# Mutating a nanobody against a Pseudomonas aeruginosa DUF6482 protein

A glutamate on a β-strand, its charged side chain set among valines and prolines, is the most distinctive residue of this site on a DUF6482 family protein from Pseudomonas aeruginosa.

Target sequence: MNMQDLAGRVQAGHIDALHLVSLEGGIYVLEAQMGGRAYPVEDDLGQPVSLRSVEHARQVLRGLDRVPVSLVS

Starting nanobody: QVQLQESGGGLVQAGGSLRLSCAASGYISEILFTGWYRQAPGKEREFVAAIYSGGSTLYADSVKGRFTISRDNAKNTVYLQMNSLKPEDTAVYYCAARLVLPRGGPYWGQGTQVTVSS

Modelled complex:
């Protein structure tokens, strides 16, 4: 799902959690937990959104405070 | 547990190509993504590429345009096609898988050596 779809699903209460997954080397990806499944959060080109740090992720996720965010390594 | 077996490593001249394979067994329906990592002597392990169960791919900037990750679902095998190889690509390449919770991961293969001579 892309970031816009994610935001809409968060507001609708469909997202159980967000996982920030470390790929090592300062690369992180986001996964949305929905209906017992994990979905990669993607950009408009369909590529997984990649993040440089936990702080970068916090900035990107501003406004999605309704959902718990966990760091998963 | 999921088990991963890498193959396809070897010695190749700069500018050459290799294809790495990662064959998966056990809990394969639970794999969320499969990735390739590499570790050169004296360096930290670094991310190379990943493919998600839905088909989405991600590449490190250093390999974009040269490496391609793909999957054959019938064989439960993930491939890394490495083109235009450089001496800097010399490393042990590891396959890793992350499963859906609760098993999670990561689960690692044993690694395969890739050596690119100038």
């Amino acid at each position: 799902m892309n970031m816009q779809d994610l935001a809409g699903r968060v507001q609708a209460g469909h997202i159980d959690a967000l996982h920030l997954v470390s790929l090592e080397g300062g690369i992180y990806v986001l996964e949305a937990q929905m209906g017992g499944r994990a979905y990669p959060v993607e950009d408009d080109l369909g590529q997984p959104v990649s993040l440089r740090s936990v702080e970068h992720a916090r900035q990107v996720l501003r406004g999605l405070d309704r959902v718990p965010v966990s760091l998963v390594s | 547990q999921v088990q991963l077996q890498e193959s396809g490593g070897g010695l190749v001249q700069a500018g050459g190509s290799l294809r790495l394979s990662c064959a998966a067994s056990g809990y394969i329906s639970e794999i969320l993504f499969t990735g390739w990592y590499r570790q050169a002597p004296g360096k930290e392990r670094e991310f190379v590429a990943a493919i998600y169960s839905g088909g989405s791919t991600l590449y490190a900037d250093s390999v974009k345009g040269r490496f391609t990750i793909s999957r054959d679902n019938a064989k439960n095998t993930v491939y890394l096609q490495m083109n235009s190889l450089k001496p800097e690509d010399t490393a042990v390449y590891y396959c890793a898988a992350r499963l859906v919770l609760p098993r999670g991961g990561p689960y690692w293969g044993q690694g395969t050596q890739v050596t690119v001579s100038s």

All structures and binding effects here came from computation rather than measurement. Numbering is sequential along each chain and follows no antibody scheme. Each candidate was built on and compared with the template, the best design up to that point.

## L99→E

L99→E, in CDR3, was predicted to be strongly advantageous and became the template. The starting nanobody could not be placed reliably on the target, and the new glutamate made no consistent contact, so the contacts did not explain the gain.

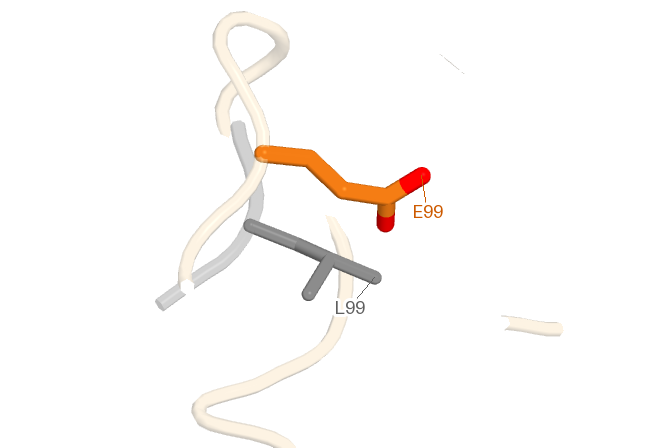
L99→E, with the old side chain gray and the new one orange; target residues, blue in close-ups, are too distant to appear here. Here and below, any dashes link polar atoms that lie close in one sampled model; the description keeps to bonds found in a majority of the models.

## T57→A

T57→A, in CDR2, outperformed the template in silico and was kept. Both side chains only grazed target Q47 and P48, but binder Y52 gained packing against target E31, suggesting an indirect benefit.

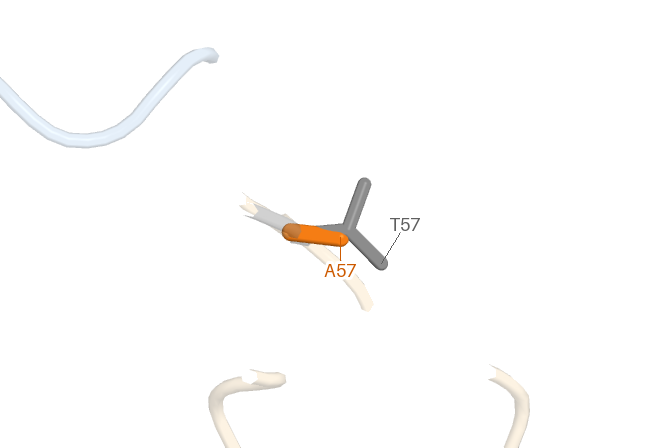
T57→A, with no target residue near enough to draw.

## A57→L

A57→L had a strongly negative predicted effect, so alanine stayed. Leucine still only brushed target Q47 and P48. Binder Y52 lost its hydrogen bond and packing with target E31, and binder L32 came off target A38, so the larger side chain may have shifted the loops.

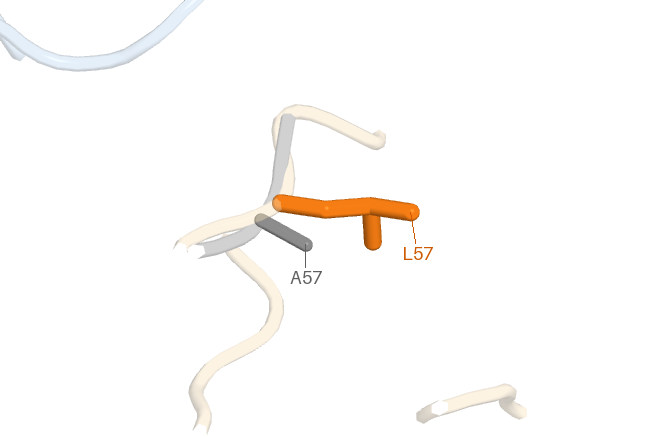
A57→L, with no target residue in drawing range.

## F33→D + L58→N

F33→D + L58→N was predicted to be severely damaging and was dropped. In the template, F33 of CDR1 lay against target L23, while L58 of CDR2 skimmed target L23, V29, P48 and S50. The candidate had no reliable placement. Polar groups probably suited this largely hydrophobic patch poorly, though neither mutation could be blamed alone.

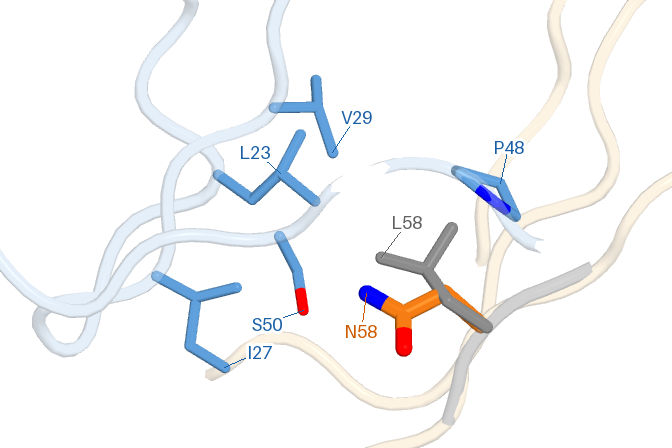
L58→N, with the candidate laid onto the template's pose, beside target L23, I27, V29, P48 and S50.

## L101→I

The predicted effect of L101→I, in CDR3, was positive, and it was carried forward. Both isomers made only glancing contact with target G36 and R37. Isoleucine's β-branch may have favored an extended backbone, but the contacts showed no cause.

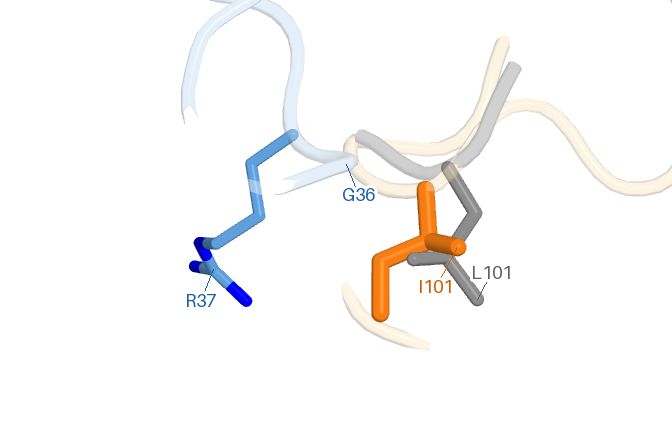
L101→I beside target G36 and R37.

## A57→T

The reversion A57→T was predicted to be tolerated, with essentially no change, and the template retained alanine. Either residue just brushed target P48. Alanine's earlier advantage thus seemed to depend on the surrounding sequence.

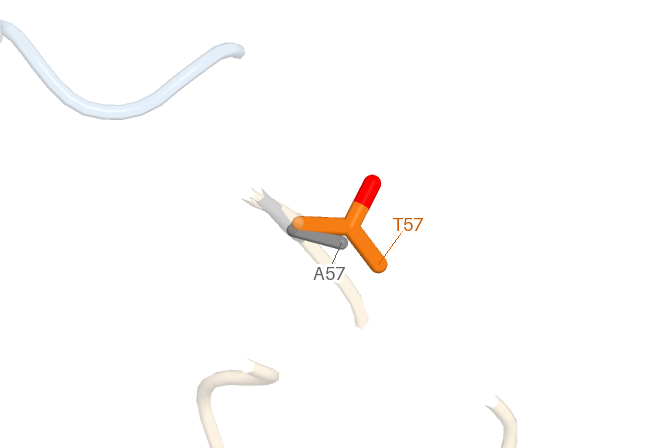
A57→T, with no target residue close enough to show.

## Y52→L + V100→A

Y52→L + V100→A underperformed badly in silico and was discarded. In CDR2, leucine kept the tyrosine's packing against target P40 and P48 but lost its hydrogen bond and packing with target E31. In CDR3, V100 had rested against target R37 and formed a backbone-to-backbone hydrogen bond with target A38, whereas alanine only skimmed that stretch.

Binder R98 also lost its salt bridge to target E31. Binder L32 now packed against that glutamate, and binder Y37 and S56 hydrogen-bonded to the target backbone at L23 and G46, respectively, but these gains did not compensate. The two mutations' shares could not be separated.

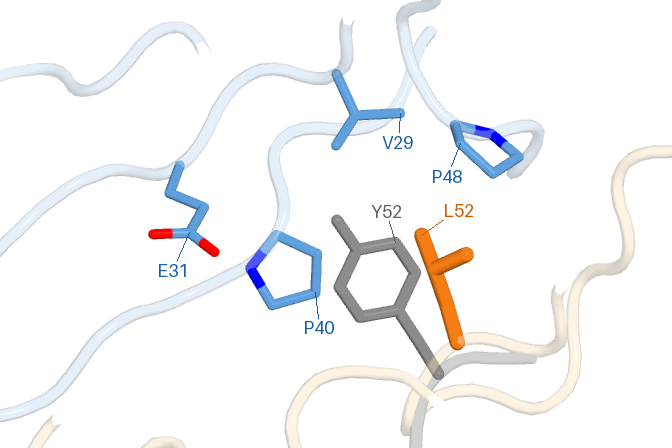
Y52→L with target V29, E31, P40 and P48.

## R98→L

R98→L, in CDR3, was predicted to be highly damaging, and arginine stayed. It had formed a salt bridge with target E31, which leucine cannot do, and the candidate found no dependable pose. A carboxylate enclosed by an interface generally needs a polar partner, and R98 probably supplied one.

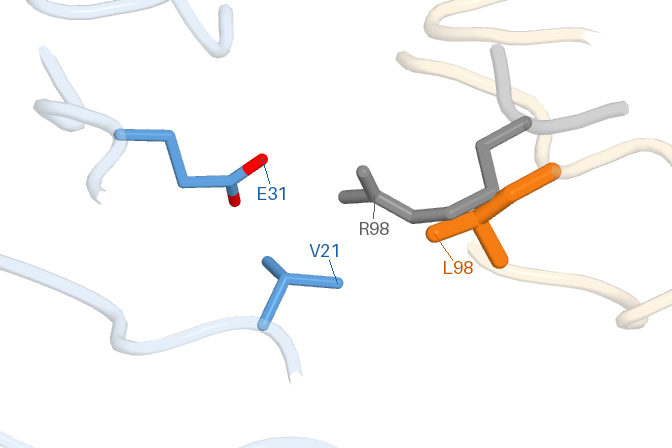
R98→L with target V21 and E31.

## V100→L

V100→L underperformed in silico and was not kept. Packing against target R37 and the backbone hydrogen bond to target A38 both survived, and binder L58 gained contact with target L23. The contacts left the decline unexplained, though β-branched valine may have better suited the strand-like pairing.

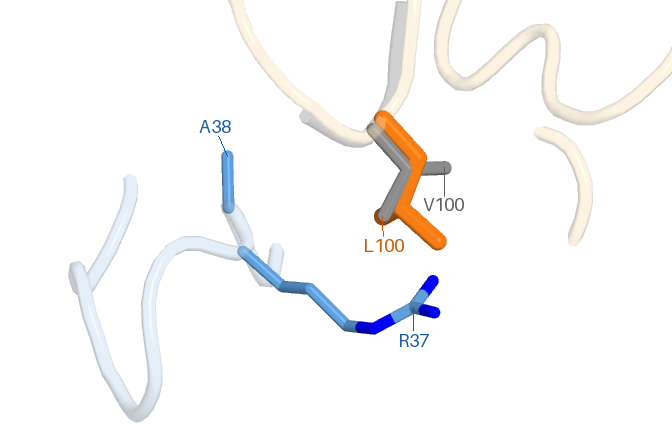
V100→L with target R37 and A38.

## Y52→F

For Y52→F the predicted effect was sharply negative, and tyrosine remained. Without its hydroxyl, the ring lost the hydrogen bond to target E31 and lay against target V29 and P48 instead of E31, P40 and P48.

The change spread across the interface. Binder L32 left target A38, binder S56 lost its hydrogen bond to target E42, and binder L58 moved from target P48 to S50, while binder Y37 gained contacts with target L23 and E24. The hydroxyl apparently helped hold the surfaces in register.

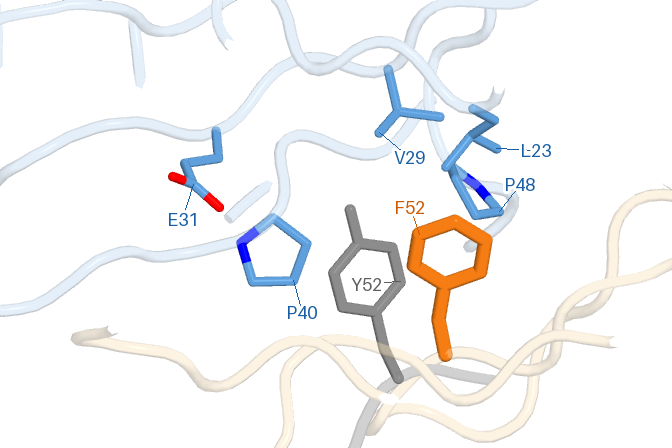
Y52→F with target L23, V29, E31, P40 and P48.

## F33→Y

F33→Y was predicted to be very damaging and was set aside. The ring still lay against target L23, but binder Y52 lost its hydrogen bond and packing with target E31, and binder L32 shifted from target A38 to E31 and P40. Here an added hydroxyl seemed to disturb the arrangement around the glutamate.

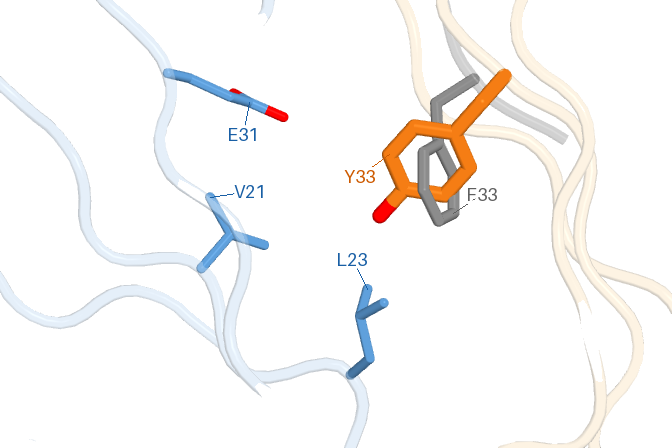
F33→Y with target V21, L23 and E31.

## P106→V

P106→V, in CDR3, underperformed by a wide margin in silico and was dropped. Proline had grazed target S73, while valine made no persistent contact. Binder Y37 and R98 gained hydrogen bonds to the target backbone at L23 and S73, respectively, but binder Y52 disengaged from target E31 and binder L32 from target A38. Proline's rigidity may have mattered more than its contact.

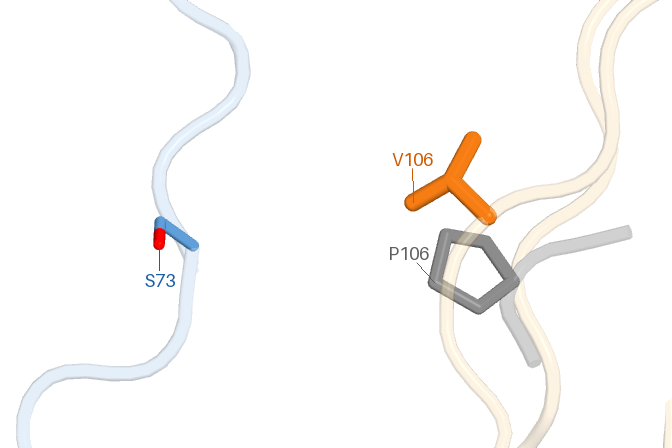
P106→V beside target S73.

## G104→S

G104→S, in CDR3, was predicted to be tolerated but brought no real change, so glycine stayed. Neither residue engaged the target consistently, which fitted the neutral result.

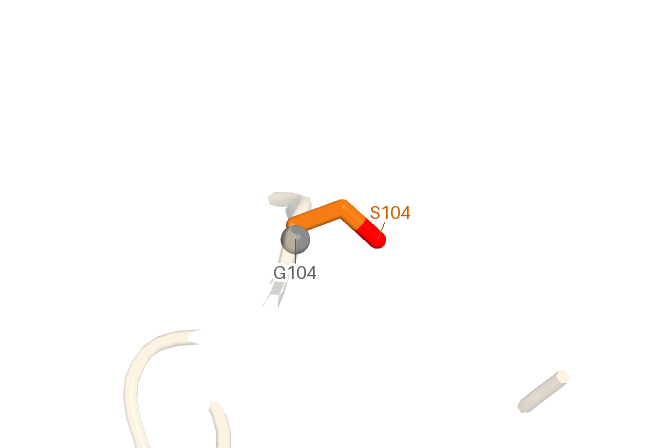
G104→S, with no target residue near enough to appear.

## Y52→E

Y52→E had a large negative predicted effect and was rejected. The tyrosine had engaged target E31, P40 and P48, whereas this candidate could not be placed with confidence. Losing the ring and bringing a like charge toward target E31 probably both contributed.

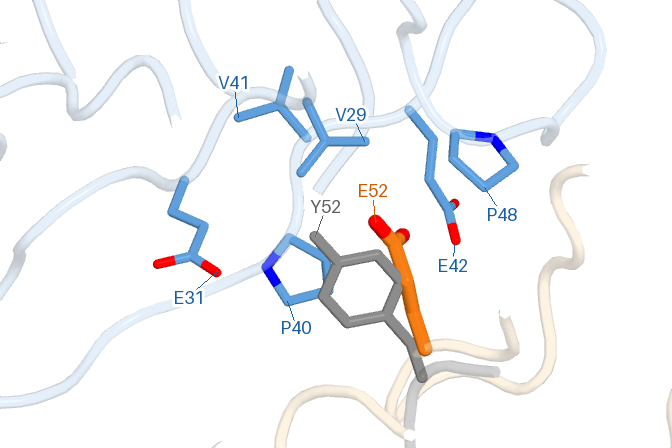
Y52→E with target V29, E31, P40, V41, E42 and P48.

## Y52→H

Y52→H greatly underperformed the template in silico and was not adopted. Histidine kept the packing against target P40 and P48 but neither bonded to nor packed against target E31, presumably because its polar atoms fell short of the tyrosine's reach. New contacts from binder L32, L58 and R98 to target E31, S50 and S73, respectively, did not make up the loss.

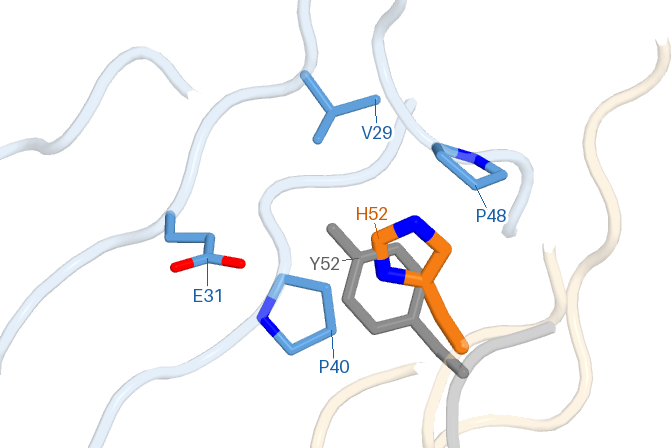
Y52→H with target V29, E31, P40 and P48.

## A57→N + R103→G

A57→N + R103→G was predicted to be advantageous, and both mutations entered the template. Asparagine, like alanine, only brushed target P48, and CDR3 position 103 had no lasting contact before or after. The contacts did not account for the gain, and neither mutation could be credited alone.

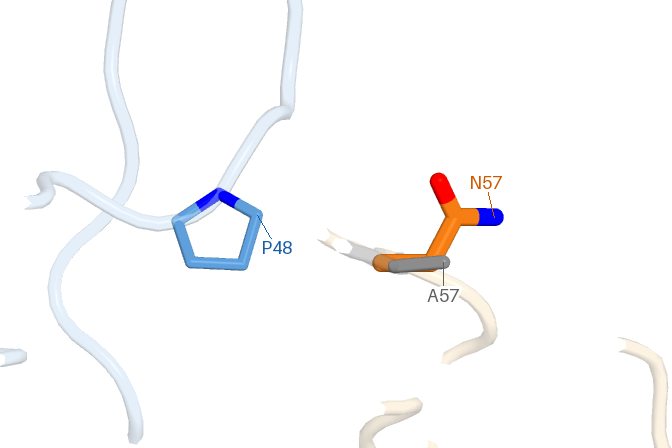
A57→N beside target P48.

## P106→L

The predicted effect of P106→L was strongly negative, so proline remained. Its light touch on target S73 disappeared, binder Y52 let go of target E31, and binder L32 slid from target A38 to E31 and P40. Binder Y37 gained a hydrogen bond to the backbone of target L23. The resemblance to P106→V supported a role for proline in shaping CDR3.

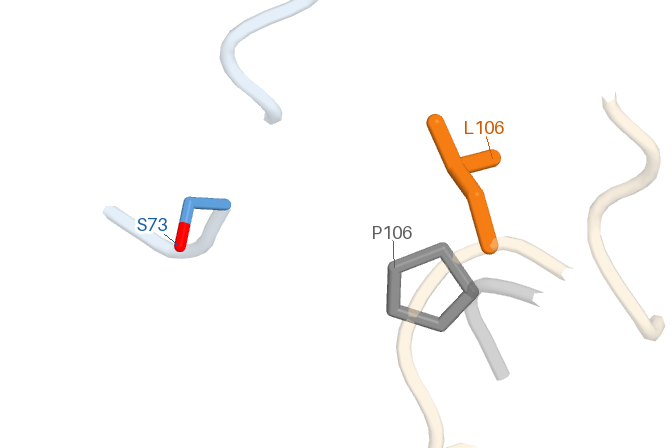
P106→L beside target S73.

## T57→N + L99→E + L101→I + R103→G

The best design overall carried T57→N + L99→E + L101→I + R103→G. It far outperformed the starting nanobody in silico, and its interface was predicted with confidence.

Final sequence: QVQLQESGGGLVQAGGSLRLSCAASGYISEILFTGWYRQAPGKEREFVAAIYSGGSNLYADSVKGRFTISRDNAKNTVYLQMNSLKPEDTAVYYCAAREVIPGGGPYWGQGTQVTVSS

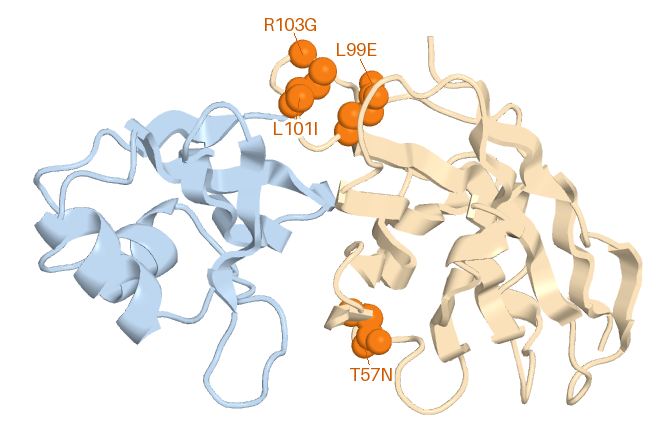
The final complex, with the target pale blue, the binder pale orange and the side chains that differ from the start as orange spheres.

## What the target wants from a binder

The predictions favored a binder organized around target E31, with a salt bridge from binder R98 and a hydrogen bond from binder Y52, whose ring also covered target P40 and P48. No replacement tried at either position came close.

Around that center, the model placed hydrophobic binder side chains: L32 against target A38, F33 against target L23, framework F47 against target L23 and I27, and L58 against target P48. Binder V100, preferred over leucine, lay against target R37 and paired with the backbone of target A38. Salt bridges joined binder E30 to target R37 and framework R45 to target E24. Framework Y37 also packed against target E24, and binder S56 hydrogen-bonded to target E42.

The predicted gains came from mutations at positions with little or no direct contact. The predictions favored exploring such positions while keeping binder P106, and avoiding leucine at binder position 57 or added polarity at 33. Above all, they disfavored mutations that separated binder Y52 or R98 from target E31, even when new contacts appeared elsewhere.